Researcher: The target is a peptidoglycan binding-like domain-containing protein from Sulfurovum sp.

Target sequence: MNKAENYDFEPLSEGSTGAIVLMVQKTLNSIGYELENNGVFDKYMADIIRKFQEEKKISDSDGVVGIETMIELDRLFALSH

Starting nanobody, numbered sequentially along the chain: QVQLVESGGGLVQAGGSLRLSCAASGRTSSNHPMGWFRQAPGKEREIVGAINLAFGLKYYADSVRGRVTISRDYAQNTVYLQMNSLKPEDTAVYYCAADRSESLVGGLTPESADYWGQGTQVTVSS

Computed backbone of the complex, before any changes:
């Protein structure tokens, strides 16, 4: 697995909106989490991200979609497609 | 069928900057990685960096990390490679590539890429 230092990603957190937020929501729904696919990163989505981070044993479980969280989402997206 | 066309190569002095473009046409998936490879004379083709179009996750090889930036223009189906602080060892033919079968950005390889552009020459003089 490539090291996090070779990746770059603008973190998503509560307040973020847009197409990437929507794709994260769709990916989480496809793997069994329940949240709206509306492109709005609200407090509930942050709670879901924290649960995802805890389940996948990601270094931070802070409800922020950073590099490690996005790498895991990208991997799971590939497996479902 | 996807077609990739690179542009922006040329001759530049060491320490200079250059922006390469890769225009994609045909059926592209916003979920597949696109990226840049380079091949210097007598060397194997190596990854420079890649982007997952759906998530905007980017990957950069050690040899260029900190000196290059990948970006995209969704309206024009174009991916850019901004290269700064260029060195003579960056001299190579740069290829744009896309992969339909693997979504991990860091997993894009010369063997996994399904589509390739024609290449554009970058020459960095000392």
């Amino acid at each position: 697995m490539n090291k996090a230092e070779n990746y770059d990603f603008e973190p998503l957190s509560e307040g973020s909106t847009g197409a990437i937020v929507l794709m994260v929501q769709k990916t989480l729904n496809s793997i069994g989490y329940e949240l709206e696919n509306n492109g709005v990163f609200d407090k509930y989505m942050a709670d879901i991200i924290r649960k995802f981070q805890e389940e996948k044993k990601i270094s931070d479980s802070d409800g922020v979609v950073g590099i490690e969280t996005m790498i895991e989402l990208d991997r799971l997206f590939a497996l479902s497609h | 069928q996807v077609q990739l066309v690179e542009s922006g190569g040329g001759l530049v002095q060491a320490g200079g900057s250059l922006r390469l473009s890769c225009a994609a046409s045909g059926r592209t998936s916003s979920n597949h990685p696109m990226g840049w490879f380079r091949q210097a004379p007598g060397k194997e083709r190596e990854i420079v960096g890649a982007i997952n179009l759906a998530f905007g996750l980017k990957y950069y090889a050690d040899s260029v990390r900190g000196r290059v930036t990948i970006s995209r223009d969704y309206a024009q189906n174009t991916v850019y490679l901004q290269m700064n602080s260029l060195k003579p060892e960056d001299t190579a033919v740069y290829y744009c590539a896309a992969d339909r079968s693997e979504s991990l950005v860091g997993g894009l390889t010369p063997e996994s890429a399904d589509y390739w552009g024609q290449g554009t020459q970058v020459t960095v003089s000392s």

Modeller: All structures and binding effects here are computed predictions, not experimental measurements.

Researcher: Consider the binder with tyrosine in place of His32, serine in place of Asn52 and threonine in place of Val105. Does that raise, lower or preserve binding?

Modeller: It lowers predicted binding sharply. The Asn52 side chain and Val105 backbone originally hydrogen-bond to target Asp74, which serine may not reach. The variant has no reliable pose, so the starting design remains the reference, the one each variant is built on until another improves on it.

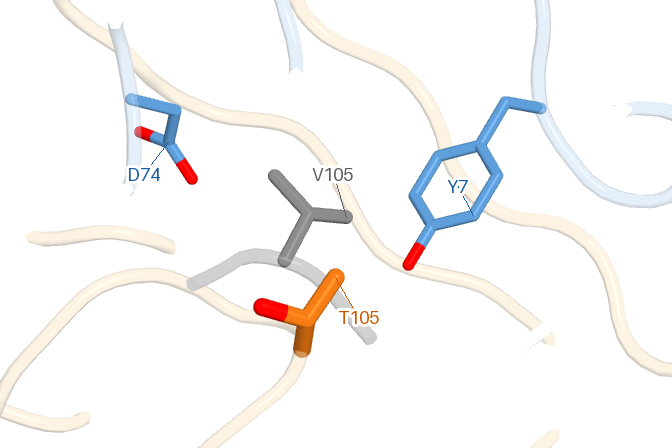
Threonine in place of Val105, overlaid on the reference pose near target Tyr7 and Asp74, with the old side chain gray, the new orange and the target blue. Each close-up shows one of several predicted models, with close polar atoms joined by dashes; the text goes by what most predictions agree on, which may be fewer bonds.

Researcher: Do isoleucine in place of both Ala54 and Leu57, tryptophan in place of Tyr59 and phenylalanine in place of Ser103 weaken the interaction?

Modeller: Yes, greatly, in the prediction. Leu57 lies against target Tyr7, Met70, Ile71 and Asp74. Isoleucine branches nearer the backbone and may fit poorly, though the new contacts are uncertain.

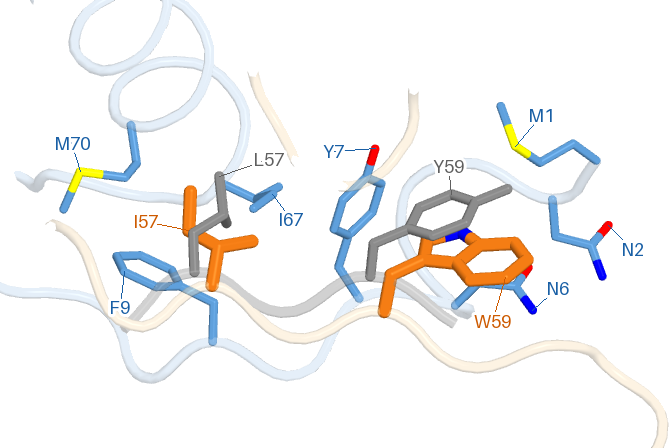
Isoleucine in place of Leu57 and tryptophan in place of Tyr59, near target Tyr7 and Met70.

Researcher: Are tryptophan in place of Phe55, aspartate in place of Leu57 and tyrosine in place of Ser103 expected to enhance or reduce affinity?

Modeller: Expected to reduce it severely. Phe55 nestles among target Met23, Val24, Met70, Asp74 and Phe77. Tryptophan could crowd that patch, and aspartate could repel target Asp74.

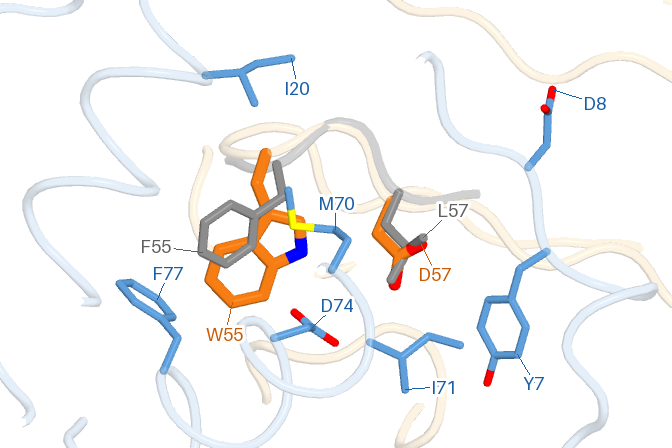
Tryptophan in place of Phe55 and aspartate in place of Leu57, overlaid near target Met70 and Asp74.

Researcher: Take valine in place of Asn31, threonine in place of Leu57 and histidine in place of Leu104. Does binding rise, fall or hold?

Modeller: Predicted binding falls. In the reference, Asn31 meets target Phe77, and Leu104 rests on target Asp74 and Arg75. Replacing both leucines with polar residues may sacrifice nonpolar packing.

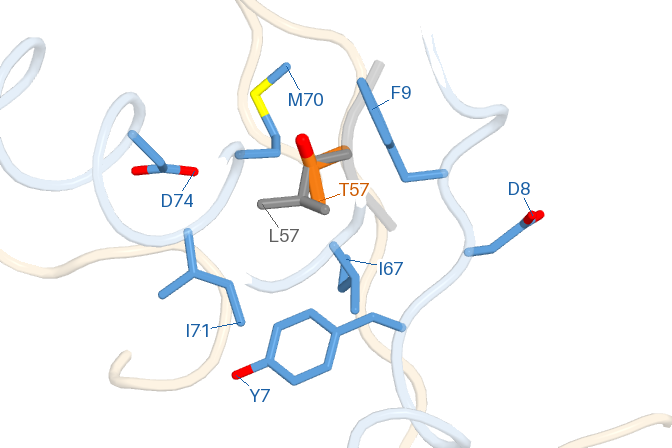
Threonine in place of Leu57, near target Tyr7, Met70 and Ile71.

Researcher: Do isoleucine in place of Leu104, serine in place of Thr109 and leucine in place of Pro110 weaken the interaction?

Modeller: Yes, the modelled interaction weakens. Of these, only Leu104 has steady target contact beforehand. A changed CDR3 loop shape is possible, but the contacts do not settle the cause.

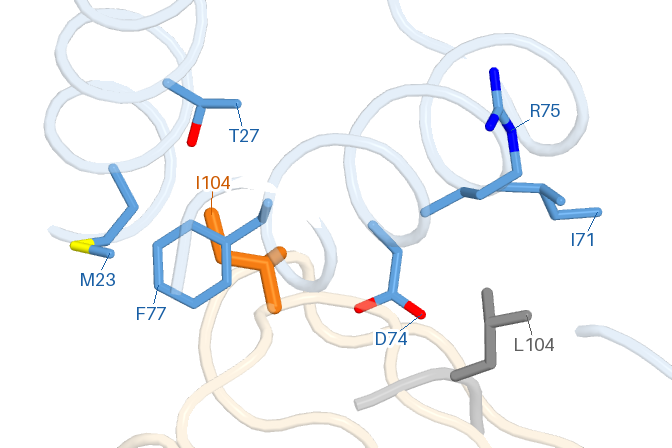
Isoleucine in place of Leu104, overlaid near target Asp74 and Arg75.

Researcher: Should phenylalanine in place of Leu57, glycine in place of Ser103 and threonine in place of Leu104 enhance or reduce affinity?

Modeller: A large reduction is expected. Ser103 touches target Ala78, and both leucines lean on the same helical stretch. Glycine might loosen the loop while the other edits disturb that fit.

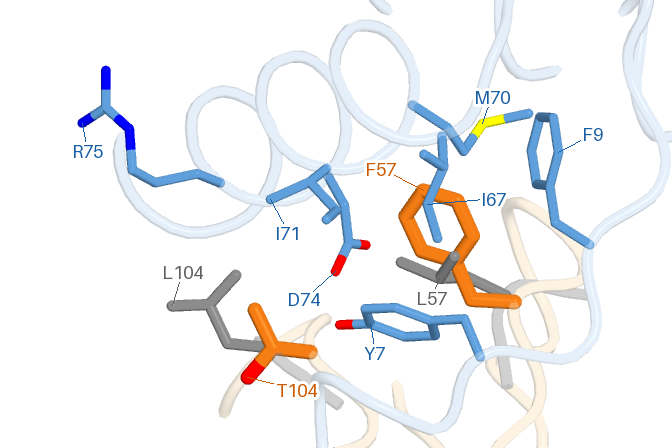
Phenylalanine in place of Leu57 and threonine in place of Leu104, near target Met70 and Asp74.

Researcher: Consider aspartate in place of Asn31, glycine in place of Asn52 and glutamate in place of Leu104. What happens to binding?

Modeller: It drops steeply in the prediction. Glycine removes the side chain that hydrogen-bonds to target Asp74, and glutamate may bring a repelling charge near that same residue.

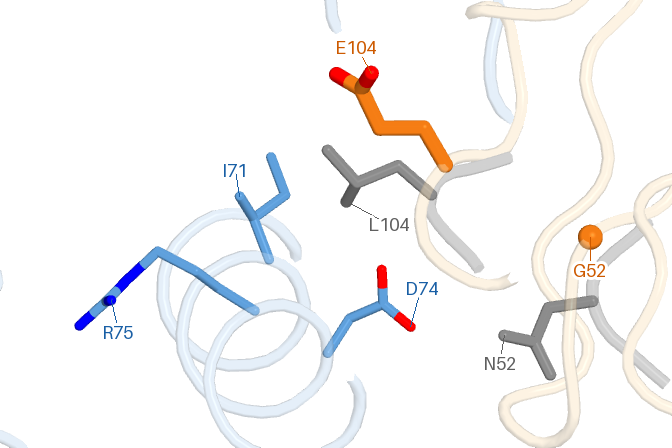
Glutamate in place of Leu104 and glycine in place of Asn52, near target Asp74 and Arg75.

Researcher: Do asparagine in place of Tyr59, arginine in place of both Ser103 and Gly106, and aspartate in place of Leu104 weaken the interaction?

Modeller: Yes, it is predicted to be much weaker. Tyr59 covers target Asn2, Asn6 and Tyr7, and the Gly106 backbone hydrogen-bonds to target Asn2. The hold on that loop may suffer.

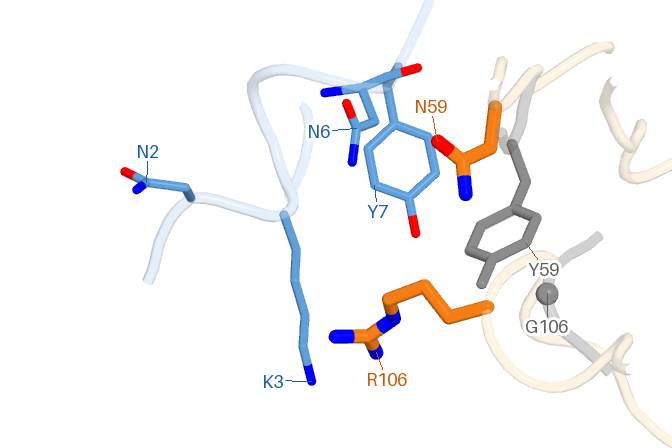
Asparagine in place of Tyr59 and arginine in place of Gly106, near target Asn2 and Tyr7.

Researcher: Are asparagine in place of Lys58, phenylalanine in place of Tyr59 and methionine in place of Leu104 likely to enhance or reduce affinity?

Modeller: Expected to reduce it greatly. Lys58 pairs with target Asp8 backbone to backbone, which asparagine could also do, and the other edits are conservative. The contacts leave this loss unexplained.

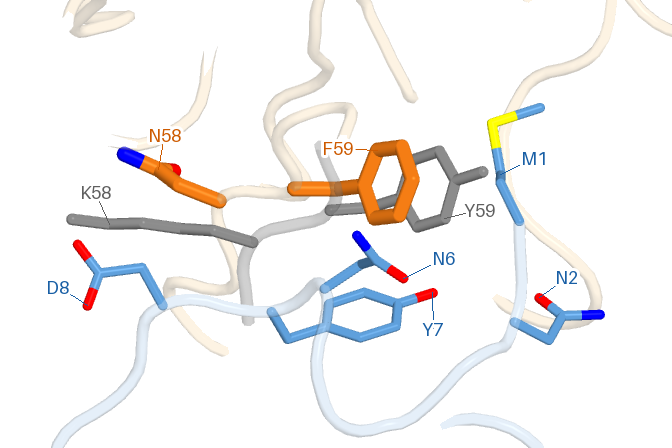
Phenylalanine in place of Tyr59 and asparagine in place of Lys58, near target Tyr7 and Asp8.

Researcher: Take arginine in place of Asn52, threonine in place of Tyr59, histidine in place of Ser103 and isoleucine in place of Val105. How does binding respond?

Modeller: Computed binding falls a long way. Arginine could complement target Asp74 in charge, yet may be too long for the space Asn52 occupies. No dependable pose emerges to check that.

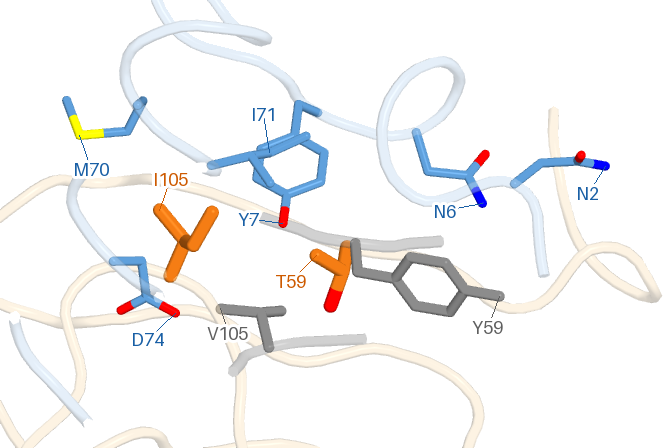
Threonine in place of Tyr59 and isoleucine in place of Val105, near target Tyr7 and Asp74.

Researcher: Do threonine in place of Leu57, serine in place of Tyr59 and glutamine in place of Gly106 weaken the interaction?

Modeller: Yes, heavily, as modelled. Leu57 and Tyr59 both press against target Tyr7, and smaller polar side chains would probably cover its ring less well.

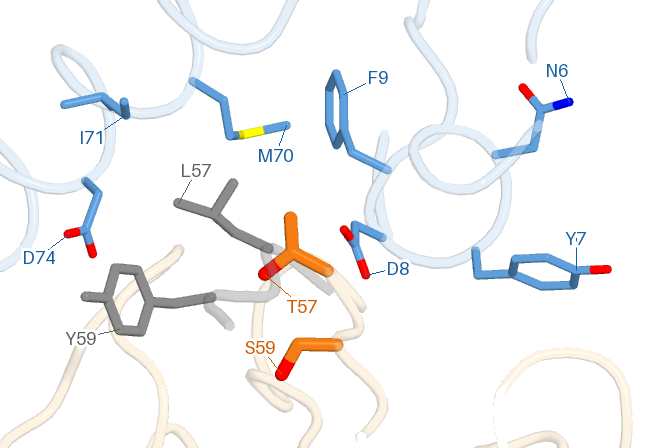
Threonine in place of Leu57 and serine in place of Tyr59, near target Asn6 and Tyr7.

Researcher: Would tyrosine in place of Asn52, phenylalanine in place of both Leu57 and Leu104, and arginine in place of Tyr59 enhance or reduce affinity?

Modeller: Expected to reduce it sharply. Asn52 and both leucines converge on target Asp74, so aromatic rings at all these positions may overcrowd it.

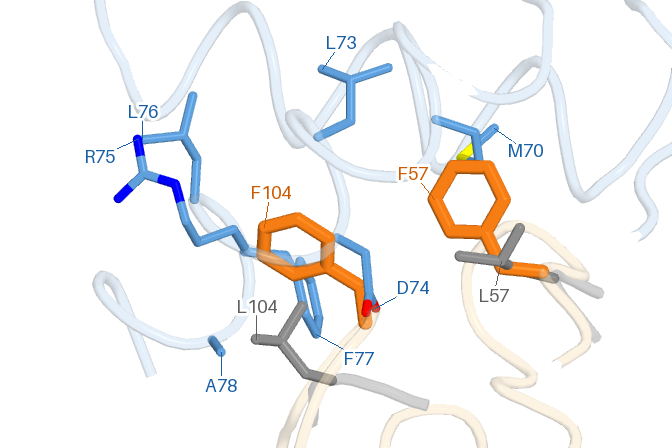
Phenylalanine in place of Leu57 and Leu104, overlaid near target Met70, Asp74 and Arg75.

Researcher: Consider phenylalanine in place of Asn52, histidine in place of Phe55, tyrosine in place of Ser103 and isoleucine in place of Gly106. Is binding raised, lowered or preserved?

Modeller: Lowered greatly, by prediction. Phenylalanine cannot reproduce the Asn52 hydrogen bond to target Asp74, and histidine may be too polar for the mostly greasy patch under Phe55.

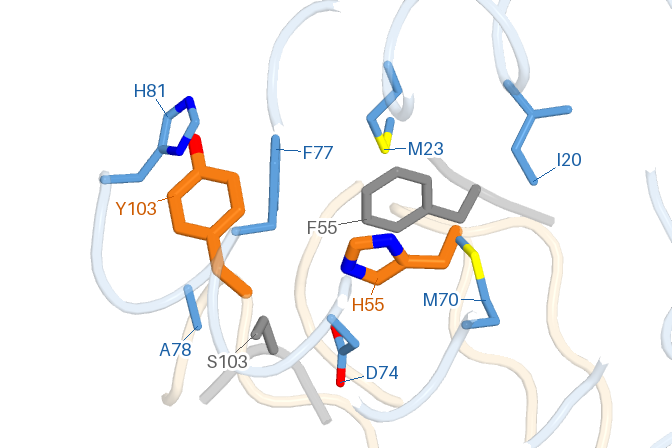
Histidine in place of Phe55 and tyrosine in place of Ser103, near target Met23, Phe77 and Ala78.

Researcher: Do alanine in place of Ser103, glutamate in place of Leu104 and tyrosine in place of Gly106 weaken the interaction?

Modeller: Yes, the predicted loss is large. Glutamate again risks repelling target Asp74, and tyrosine may not fit where the Gly106 backbone approaches target Asn2.

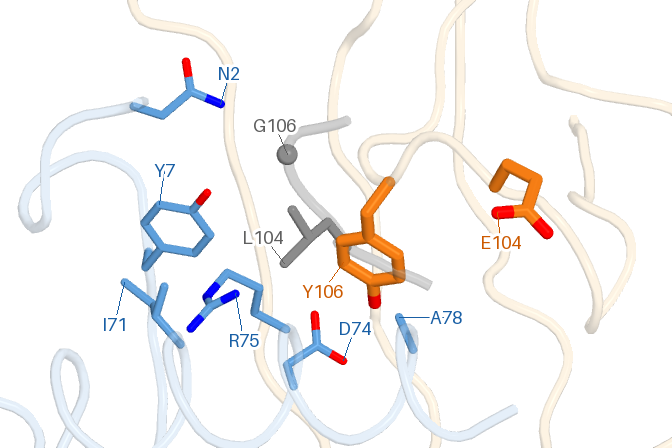
Tyrosine in place of Gly106 and glutamate in place of Leu104, overlaid near target Asn2 and Asp74.

Researcher: Should tyrosine in place of Lys58, glutamine in place of Tyr59, threonine in place of Ser103 and alanine in place of Gly106 enhance or reduce affinity?

Modeller: A steep reduction is expected. Losing the Tyr59 ring beside target Asn6 and Tyr7 may contribute. Like every variant so far, this one cannot be placed confidently, so the explanation is tentative.

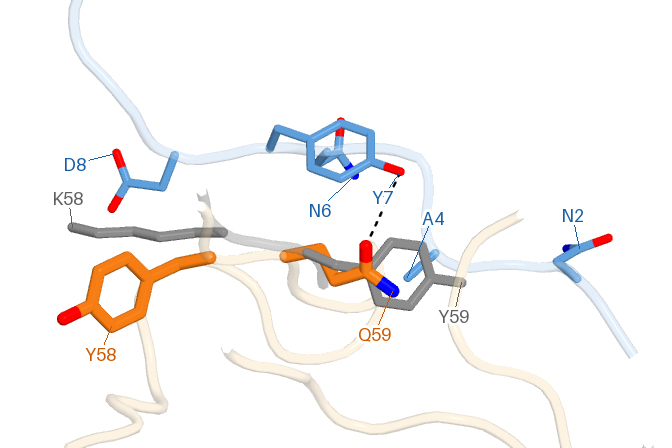
Glutamine in place of Tyr59 and tyrosine in place of Lys58, near target Asn6, Tyr7 and Asp8.

Researcher: Consider serine in place of Gly56, arginine in place of Tyr59 and aspartate in place of Gly106. Do they raise, lower or preserve binding?

Modeller: They raise predicted binding, and this variant becomes the reference. Asp106 gives up the backbone hydrogen bond to target Asn2 and forms a salt bridge with target Arg75. That charge pairing plausibly helps, although no variant isolates it. Ser56, like the glycine, only grazes target Asp8, Phe9 and Ile20, while Arg59 keeps target Tyr7 but loses Asn2 and Asn6. Elsewhere, binder Ala54 gains contact with target Phe77, and binder Leu57 loses target Ile71.

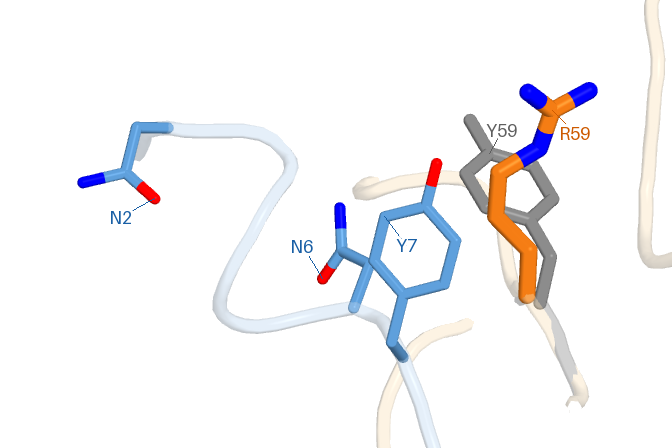
Arginine in place of Tyr59, near target Asn2, Asn6 and Tyr7.

Researcher: Do tryptophan in place of Arg59, lysine in place of Leu104 and serine in place of Asp106 weaken the interaction?

Modeller: Yes, it is modelled as far weaker, with no trustworthy pose. Serine cannot keep the salt bridge to target Arg75. The Leu104 backbone hydrogen-bonds to target Asp74 in this reference, so lysine there might sit unfavorably close to that arginine.

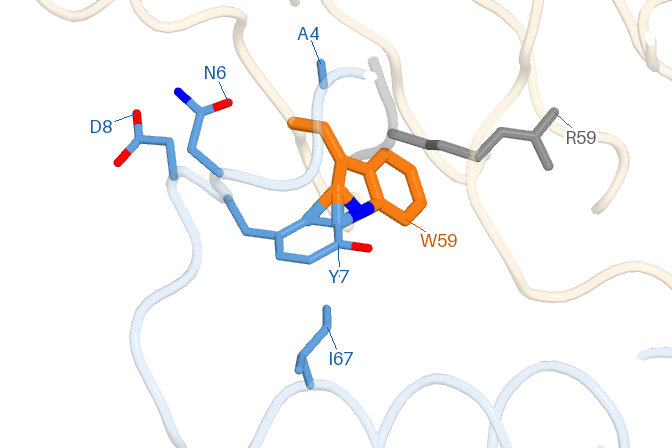
Tryptophan in place of Arg59, near target Asn6 and Tyr7.

Researcher: Are serine in place of Asn52, tyrosine in place of Phe55, isoleucine in place of Leu57 and proline in place of Asp106 expected to enhance or reduce affinity?

Modeller: Expected to reduce it greatly, so the reference stands. The pose is uncertain, but proline removes the charge facing target Arg75, serine may miss target Asp74, and tyrosine could bury a hydroxyl among nonpolar residues.

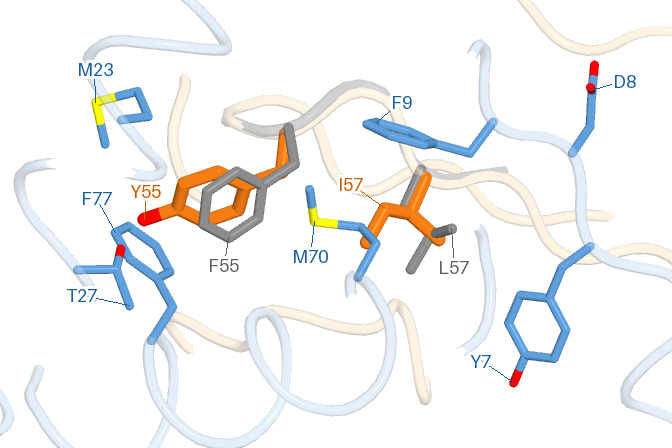
Tyrosine in place of Phe55 and isoleucine in place of Leu57, overlaid near target Met23, Met70 and Phe77.

Researcher: Take tyrosine in place of both His32 and Arg59, and arginine in place of both Ser101 and Thr109. Does binding rise, fall or hold?

Modeller: Predicted binding rises, and these edits are kept. Where Arg59 meets only target Tyr7, the restored tyrosine also reaches target Met1 and Asn6. Binder positions 32, 101 and 109 have no lasting target contact before or after, but binder Glu102 now rests on target Phe77. Broader packing or a shifted loop could account for the gain.

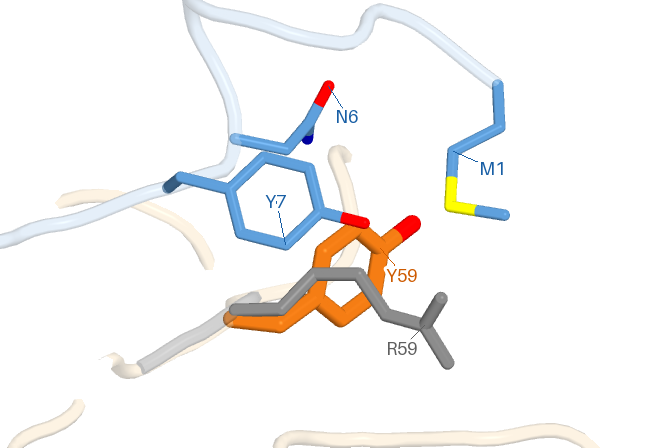
Tyrosine in place of Arg59, near target Met1, Asn6 and Tyr7.

Researcher: Which design is best overall?

Modeller: This last reference, predicted to bind far better than the start, with moderate confidence in its interface. Its changed residues are Tyr32, Ser56, Arg101, Asp106 and Arg109.

Final sequence: QVQLVESGGGLVQAGGSLRLSCAASGRTSSNYPMGWFRQAPGKEREIVGAINLAFSLKYYADSVRGRVTISRDYAQNTVYLQMNSLKPEDTAVYYCAADRRESLVDGLRPESADYWGQGTQVTVSS

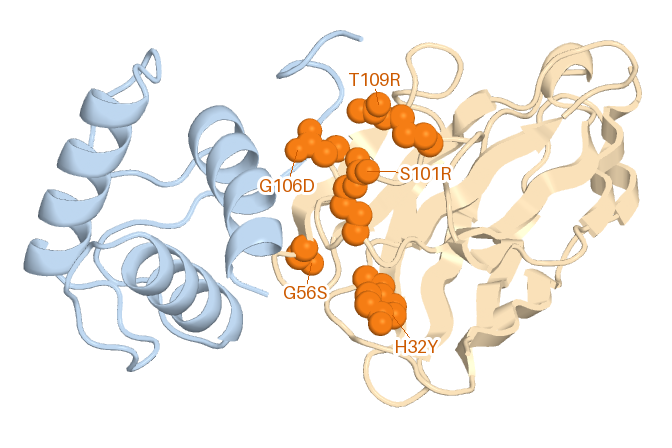
The final complex, with the target pale blue, the binder pale orange and side chains that differ from the start as orange spheres.

Researcher: What does this target want from a binder?

Modeller: On its helices, the predictions favor hydrophobic side chains: binder Phe55 against target Met23, Val24, Met70 and Phe77, with binder Leu57 and Val105 bridging to target Tyr7. Target Asp74 takes hydrogen bonds from the binder's small polar Asn52 and Ser103 and the backbone of Leu104 and Val105. Target Arg75 pairs with an acidic side chain at binder position 106.

Along the target's N-terminal loop, they favor tyrosine at binder position 59, though arginine is tolerated, flanked by backbone bonds from binder Lys58 and Tyr60 to target Asp8 and Asn6.

They disfavor combinations that replace binder Asn52, Phe55, Leu57 or Leu104, or that add bulk or negative charge around target Asp74. Because the edits always come in groups, these preferences remain inferences for any single position.